A binder at this site has to satisfy mixed chemistry: helices that set hydrophobic side chains beside charged ones, and a polar loop that offers little to bury but has backbone available for hydrogen bonding. The target is a pyrroline-5-carboxylate reductase family protein from Cyanophyceae, possibly a single domain of it, and the binder is a nanobody. All structures and effects on binding here are computed, and none has been tested experimentally.

Target sequence: MIKFGTIGGGVMGEALLSRLIAQKVYLPSEILVSDPQPQRREFLTKTYGIGTTASNLEVATATEVLFLAIKPQIFEKVALELAVAADRKQGNNGETANSQPEAVVVSILAGVPLSKLEPAFPGRVVLRVMPNTP

Starting nanobody: QVQLVESGGGLVQAGGSLRLSCAASGSTISNNTDGWYRQAPGKQRELVATILRRDFTLYADSVKGRFTISRDNAKNTVYLQMNSLKPEDTAVYYCRHASYIGRKRYGYWGQGTQVTVSS

Predicted starting complex, target first:
């Protein structure tokens, strides 16, 4: 359903999305972007035909890729939100496991090291993209 | 069988301190996720603090600078040091443990310990 999720719809997030759509890597219908600003969400939807939301949790359910296009101080708030959501989904003590999404978590910003990324996404594959990587 | 045993709650004056402990058995806290939640009467349970892999810690805004989460892997115990307590911190505090096997997550809650802060 949603294959490509992006947390962050600011300038960096938009630059990524516009290129993915222009090069037909993903269809607009396969993309979901979160941003706290309603004006940014409206702009992105009108400009690129993509889904937008205020919910980082909704974006985090992407099936193929979750891109993080946010600054370090915003990342910690997002990590806290994800931790709370994971705890709230858990049923009775230990009787049923919840599976984490399969999508790869990718950070394209140099300001969040793996030492912060990996703990925030337990049980998921996390990559930090090098400057000379697409 | 995983068990979480909380201790350290009680009655304390505003401005005071308490240290909560959560002793885990049947599951190892190292390389897993542990935390503290609280629930005041008539409110939803809210996260207070969590400690992740590699001891990465996260705190609710309402407790930053006053509360510190830590763990002792040798004792398999998670702590919450609560300083500069306020009446608004009055709640039942619950220990939370989550263990991971691959992509599978298993969650556990303690039974809770009451913290009451009087003015």

Numbering is sequential along each chain and follows no antibody scheme. Every step edits the best design so far, initially this nanobody.

## Step 1: Position 103

The edit p.Arg103Met replaces a CDR3 arginine that forms a salt bridge with target Glu102 and hydrogen bonds to the backbone of target Gln100. The variant ranks lower. Methionine only grazes target Gln100 and Gly123, and the lost polar contacts probably explain the drop.

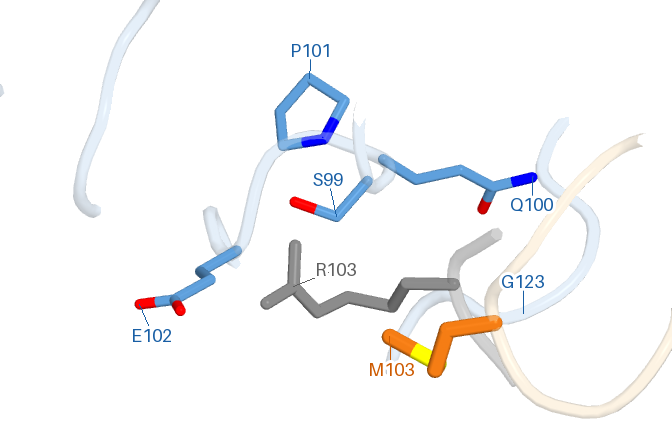
The edit p.Arg103Met near target Gln100 and Glu102, with the old side chain gray, the new one orange and target residues blue. In every panel, a dashed line is a polar contact in that particular model; the discussion ignores those that don't recur across predictions.

## Step 2: Position 58

In CDR2, p.Leu58Phe changes a leucine resting against target Glu76, Ala79 and Leu80. The edit is predicted to be neutral and is not kept. Phenylalanine retains Glu76 and Leu80 but loses Ala79, so the extra bulk apparently adds nothing.

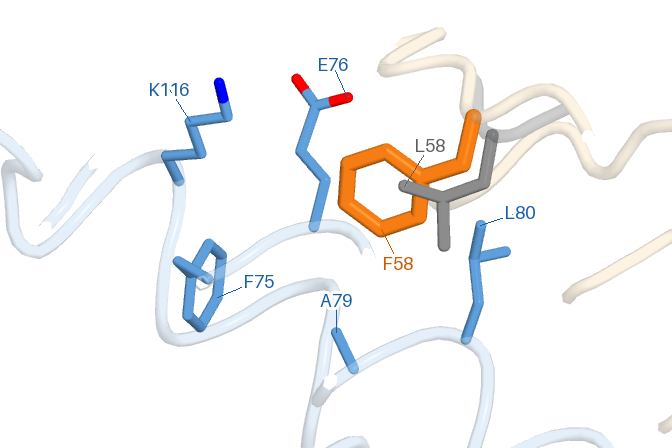
The edit p.Leu58Phe beside target Glu76, Ala79 and Leu80.

## Step 3: Position 106

Next, p.Tyr106Trp enlarges a CDR3 ring that touches target Ala97. The ranking is essentially unchanged, and tyrosine stays. Tryptophan meets the same alanine, which probably has little more surface to offer.

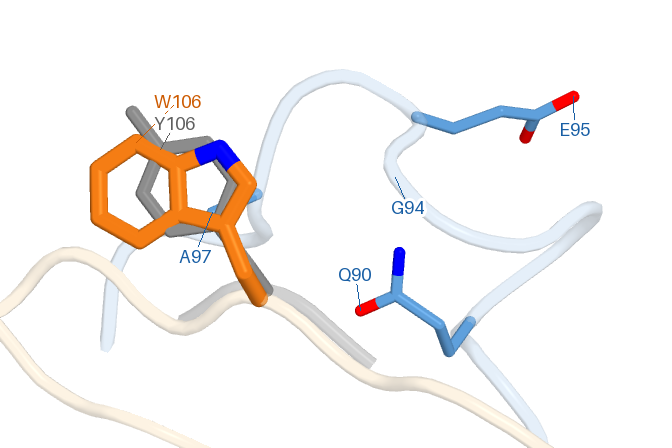
The edit p.Tyr106Trp beside target Ala97.

## Step 4: Position 100

With p.Tyr100Ala, CDR3 gives up a ring lying against target Gln100 and Pro122. This is predicted to be strongly deleterious. No reliable complex emerges, so there are no new contacts to inspect, but a methyl group is plausibly too small to cover the proline.

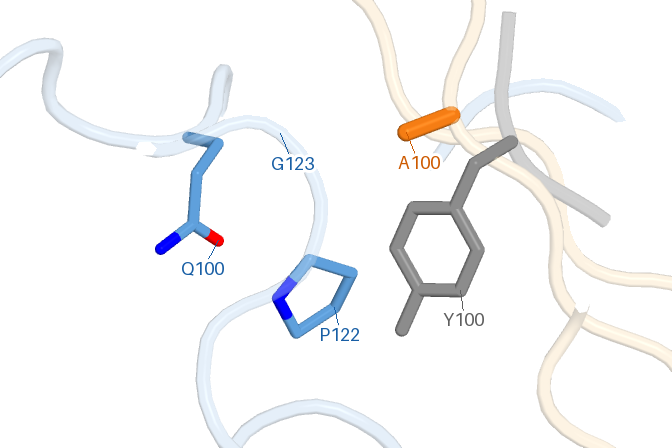
The edit p.Tyr100Ala near target Gln100 and Pro122.

## Step 5: Position 105

The edit p.Arg105Lys alters an arginine that forms a salt bridge with target Asp87 and hydrogen bonds to the backbone of target Ala86. Its own backbone bonds to target Gln90 and Asn98. The variant ranks far lower, with no dependable binding mode. Positive charge alone is evidently insufficient; arginine's reach and flat, hydrogen-bonding guanidinium group may matter.

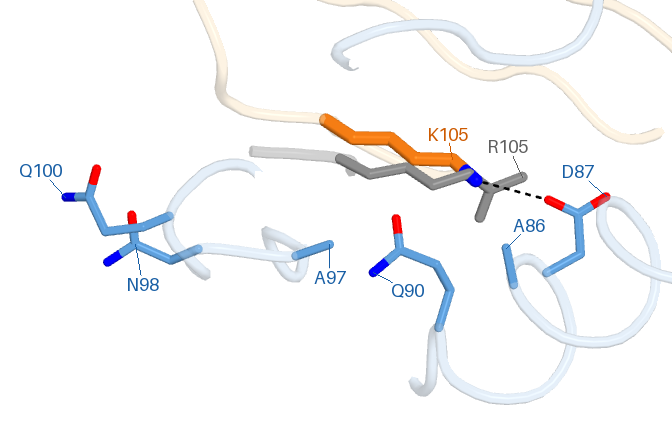
The edit p.Arg105Lys near target Ala86, Asp87 and Gln90.

## Step 6: Position 107

Here p.Gly107Tyr adds a side chain where CDR3 pairs backbone to backbone with target Gly94. The edit is predicted to weaken binding greatly. The placement of the nanobody becomes uncertain, perhaps because a long, rigid ring is hard to fit beside the target loop.

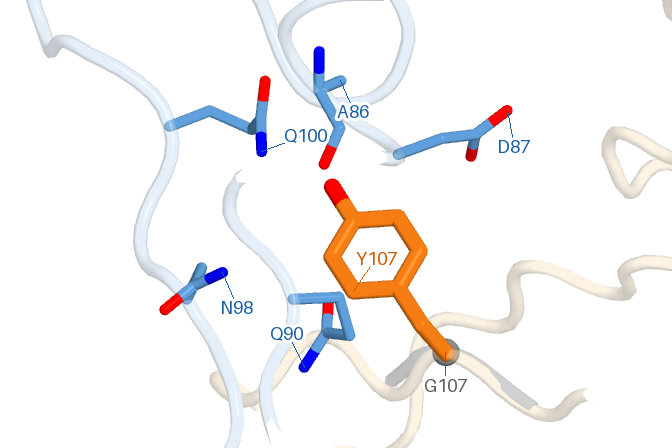
The edit p.Gly107Tyr, laid onto the earlier design's pose, near target Asp87 and Gln90.

## Step 7: Position 100

In p.Tyr100Gln, an amide replaces the ring touching target Gln100 and Pro122. The design ranks far lower and has no convincing docked structure. Together with the alanine result, this suggests that the position needs substantial nonpolar surface.

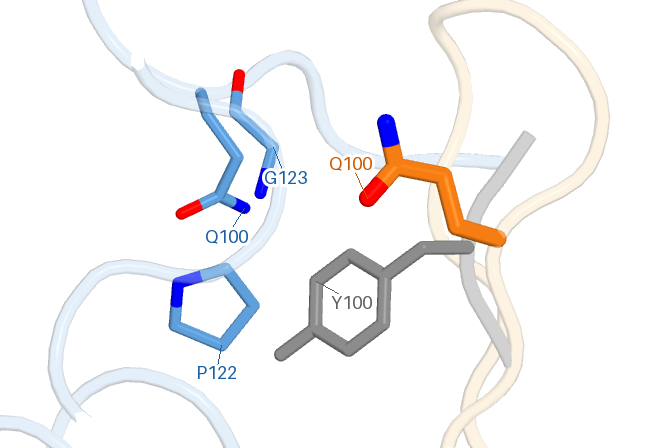
The edit p.Tyr100Gln, laid onto the earlier design's pose, near target Gln100 and Pro122.

## Step 8: Positions 58, 100 and 105

This step combines p.Leu58Tyr, p.Tyr100Phe and p.Arg105Thr. The original residues touch, respectively, the target helix around Leu80, target Gln100 and Pro122, and the target's Asp87 region. Together the edits are predicted to be strongly deleterious, leaving no trustworthy complex. Losing the arginine is a plausible cause, but the individual effects cannot be separated.

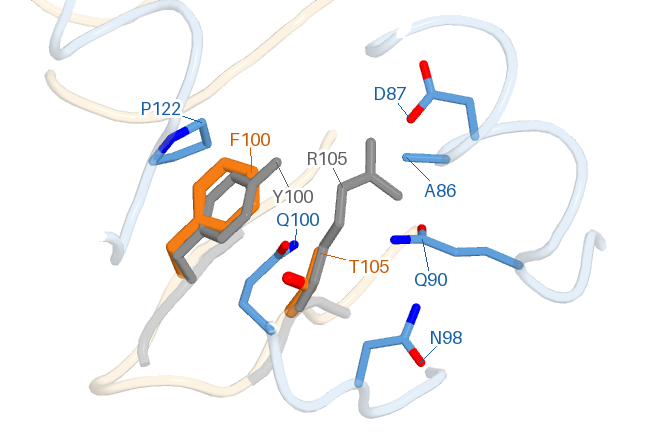
The edits p.Arg105Thr and p.Tyr100Phe near target Asp87, Gln100 and Pro122.

## Step 9: Position 105

The edit p.Arg105Met puts an uncharged chain in place of the arginine paired with target Asp87. It is predicted to weaken binding. Methionine touches target Asn98 and keeps the backbone bond to it, but loses target Ala86, Asp87 and Gln90, which probably accounts for the cost. Why it fares better than lysine is unclear from the contacts.

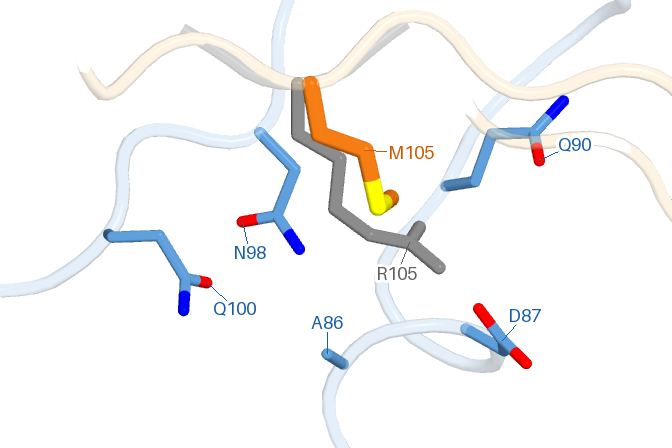
The edit p.Arg105Met near target Asp87 and Asn98.

## Step 10: Position 54

Back in CDR2, p.Arg54Tyr replaces an arginine that forms a salt bridge with target Glu118. The variant ranks higher and becomes the best design so far. Tyrosine lies against target Pro119, while binder Arg105 gains contact with target Gln100. Aromatic rings pair well with proline, and this may be worth more than a salt bridge that competes with water.

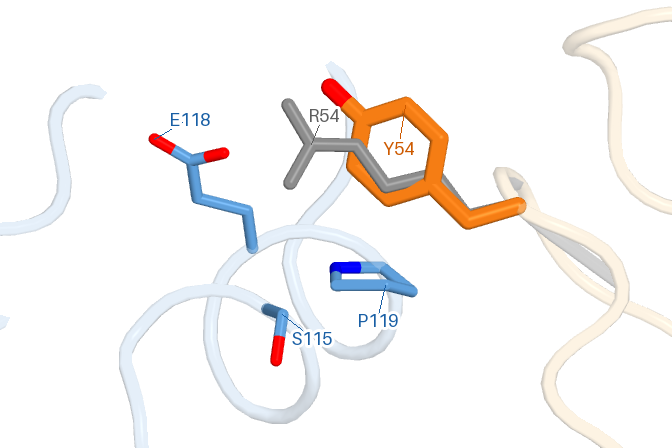
The edit p.Arg54Tyr beside target Ser115, Glu118 and Pro119.

## Step 11: Position 100

With Tyr54 in the binder, p.Tyr100Leu swaps the ring against target Gln100 and Pro122 for a branched chain. The edit is predicted to be deleterious and is dropped. Leucine reaches both residues, but binder Arg96 loses its hydrogen bond to the backbone of target Asp87, and binder Arg105 loses one to target Gln90. Leucine may supply enough nonpolar surface to hold the pose while seating CDR3 less well.

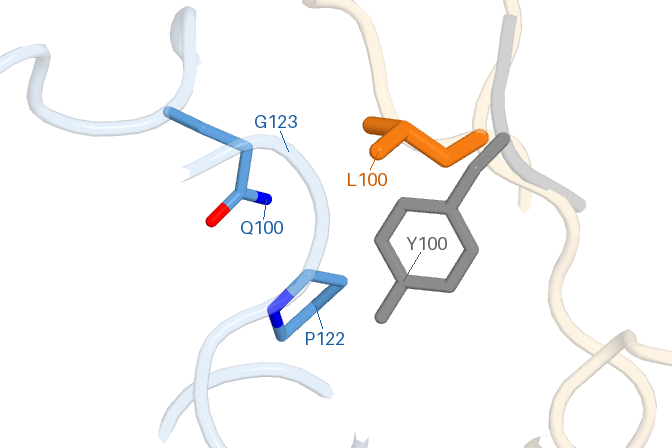
The edit p.Tyr100Leu beside target Gln100 and Pro122.

## Step 12: Positions 58, 96 and 105

The edits p.Leu58Glu, p.Arg96Lys and p.Arg105Ser come together, changing the leucine against target Glu76, Ala79 and Leu80 and both arginines paired with target Asp87. This design ranks far lower, and its pose cannot be established. Placing an acid near Glu76 and disturbing the partners of Asp87 could each be costly, though no edit is isolated.

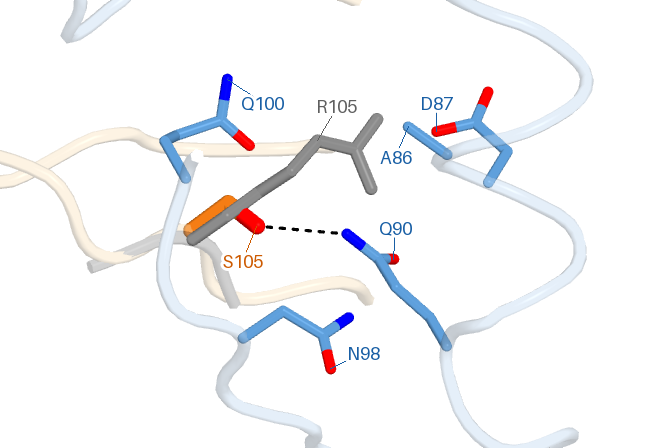
The edit p.Arg105Ser near target Asp87, Gln90 and Asn98.

## Step 13: Positions 53, 105 and 106

Here p.Arg53Lys, p.Arg105Pro and p.Tyr106Ala change residues touching target Pro119, the target's Asp87 region and target Ala97, respectively. The combination is predicted to weaken binding sharply, and no credible arrangement results. Proline has neither a charge nor a backbone NH to donate, which makes it a suspect, but the other edits may contribute.

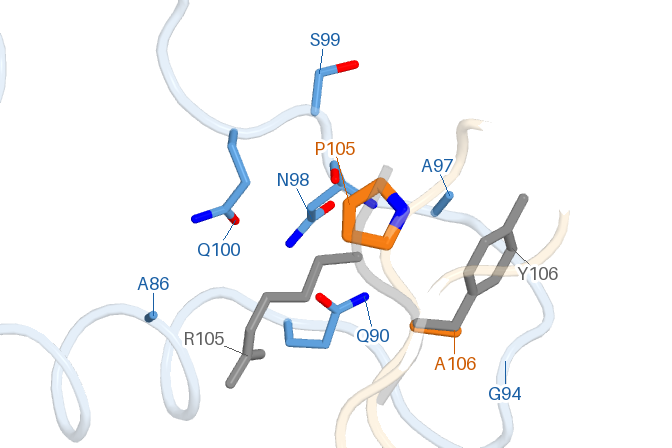
The edits p.Arg105Pro and p.Tyr106Ala, laid onto the earlier design's pose, near target Ala86, Ala97 and Asn98.

## Step 14: Position 52

The edit p.Leu52Met changes a CDR2 residue in contact with target Pro119. It is predicted to be beneficial and joins p.Arg54Tyr in the best design so far. Methionine still meets Pro119, while binder Tyr54 gains contact with target Ser115 and a hydrogen bond to target Glu118. Binder Phe56 trades target Glu76 for Phe75. The more flexible chain may let these neighboring rings settle better.

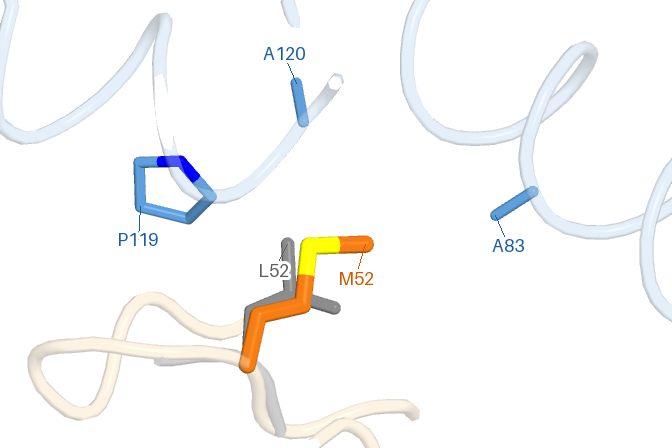
The edit p.Leu52Met near target Ala83, Pro119 and Ala120.

## Step 15: Position 107

Next, p.Gly107Leu replaces the glycine whose backbone pairs with target Gly94. The prediction is neutral, so the edit is set aside. Leucine preserves that bond and touches target Asp87 and Gln90, showing that some side chains fit here. Losses may offset the gains, since binder Arg105 gives up its bond to target Ala86 and binder Tyr108 its contact with target Asn93.

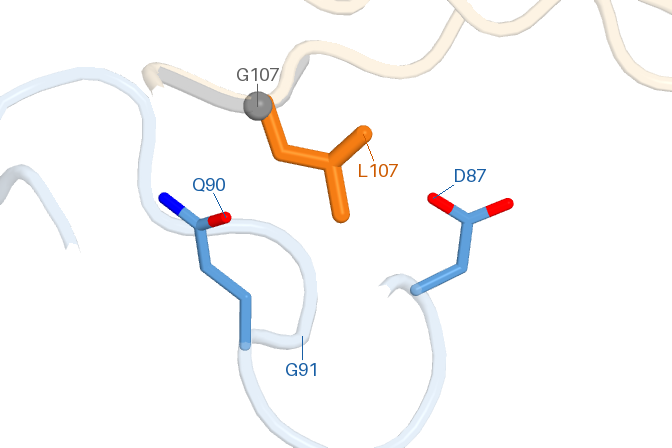
The edit p.Gly107Leu beside target Asp87 and Gln90.

## Step 16: Position 100

Now with Met52 in the binder, p.Tyr100Leu again replaces the ring against target Gln100 and Pro122. The variant ranks lower, and tyrosine is retained. Leucine touches only Pro122, so reduced coverage may contribute, although step 11 carries a cost even with the Gln100 contact intact.

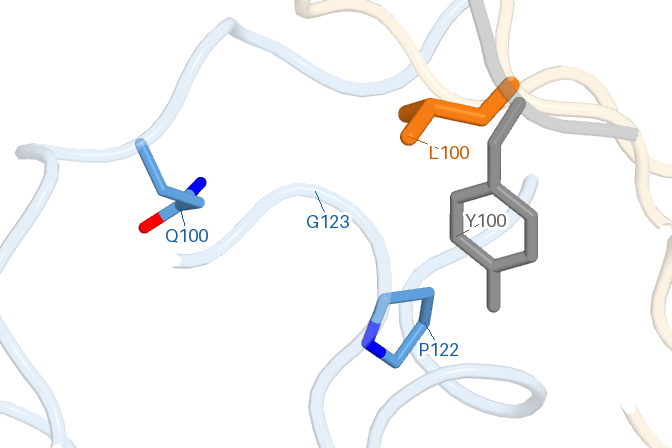
The edit p.Tyr100Leu near target Gln100, Pro122 and Gly123.

## Step 17: Positions 33, 100 and 107

This step combines p.Thr33Asp, p.Tyr100Leu and p.Gly107Leu. The CDR1 threonine only skims target Pro122, the tyrosine touches target Gln100 and Pro122, and the glycine bonds to target Gly94. Together the edits are predicted to strengthen binding, and all are kept.

Binder Asp33 lies at the fringe of target Pro119, and binder Leu100 meets target Pro122 and Gly123. Binder Leu107 adds contact with target Asp87 and Gln90 while keeping the Gly94 bond. Neither leucine helps alone on this background, so the gain may come from the aspartate or from cooperation among the edits; the contacts do not settle which.

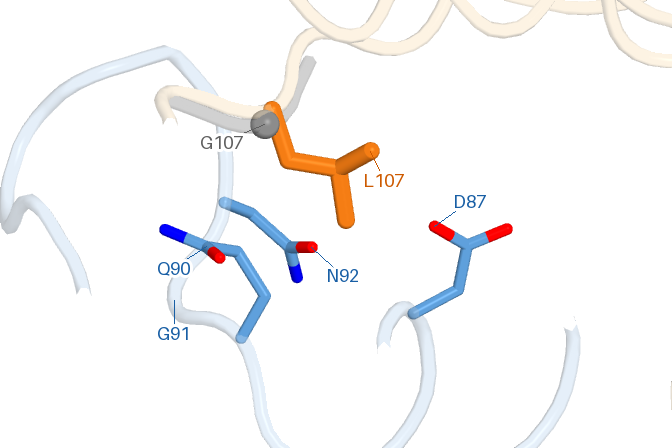
The edit p.Gly107Leu beside target Asp87, Gln90, Gly91 and Asn92.

## What this target wants

The best design overall carries p.Thr33Asp, p.Leu52Met, p.Arg54Tyr, p.Tyr100Leu and p.Gly107Leu. It ranks far higher than the start, and its interface is predicted with confidence.

Final nanobody: QVQLVESGGGLVQAGGSLRLSCAASGSTISNNDDGWYRQAPGKQRELVATIMRYDFTLYADSVKGRFTISRDNAKNTVYLQMNSLKPEDTAVYYCRHASLIGRKRYLYWGQGTQVTVSS

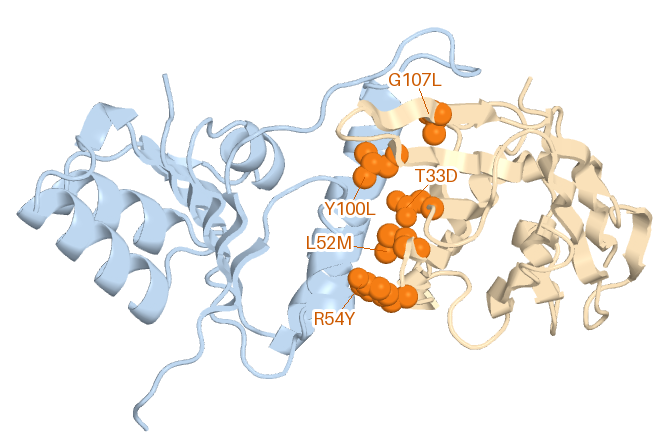
The whole final complex, with the target pale blue, the binder pale orange and side chains that differ from the start as orange spheres.

The predictions favor a polar anchor around target Asp87, served by binder Tyr37, Arg96 and Arg105, although only Arg105 is tested alone. They also favor binder Arg103 opposite target Glu102, and a CDR3 backbone able to hydrogen bond with the target loop at Gly94, Asn98 and Gln100.

On the helices, the predictions favor hydrophobic and aromatic side chains. Binder Met52, Tyr54 and Phe56 gather around target Pro119, while binder Leu47 and Leu58 cover target Leu80. Binder position 100 needs nonpolar bulk against target Pro122, with tyrosine preferred in single edits and leucine succeeding only alongside Asp33 and Leu107.

The changes to avoid in the binder are replacing Arg105, even with lysine, swapping Arg103 for methionine, putting a tiny residue or a polar amide at 100, and placing tyrosine at 107. Extra bulk at 58 or 106 brings no predicted benefit.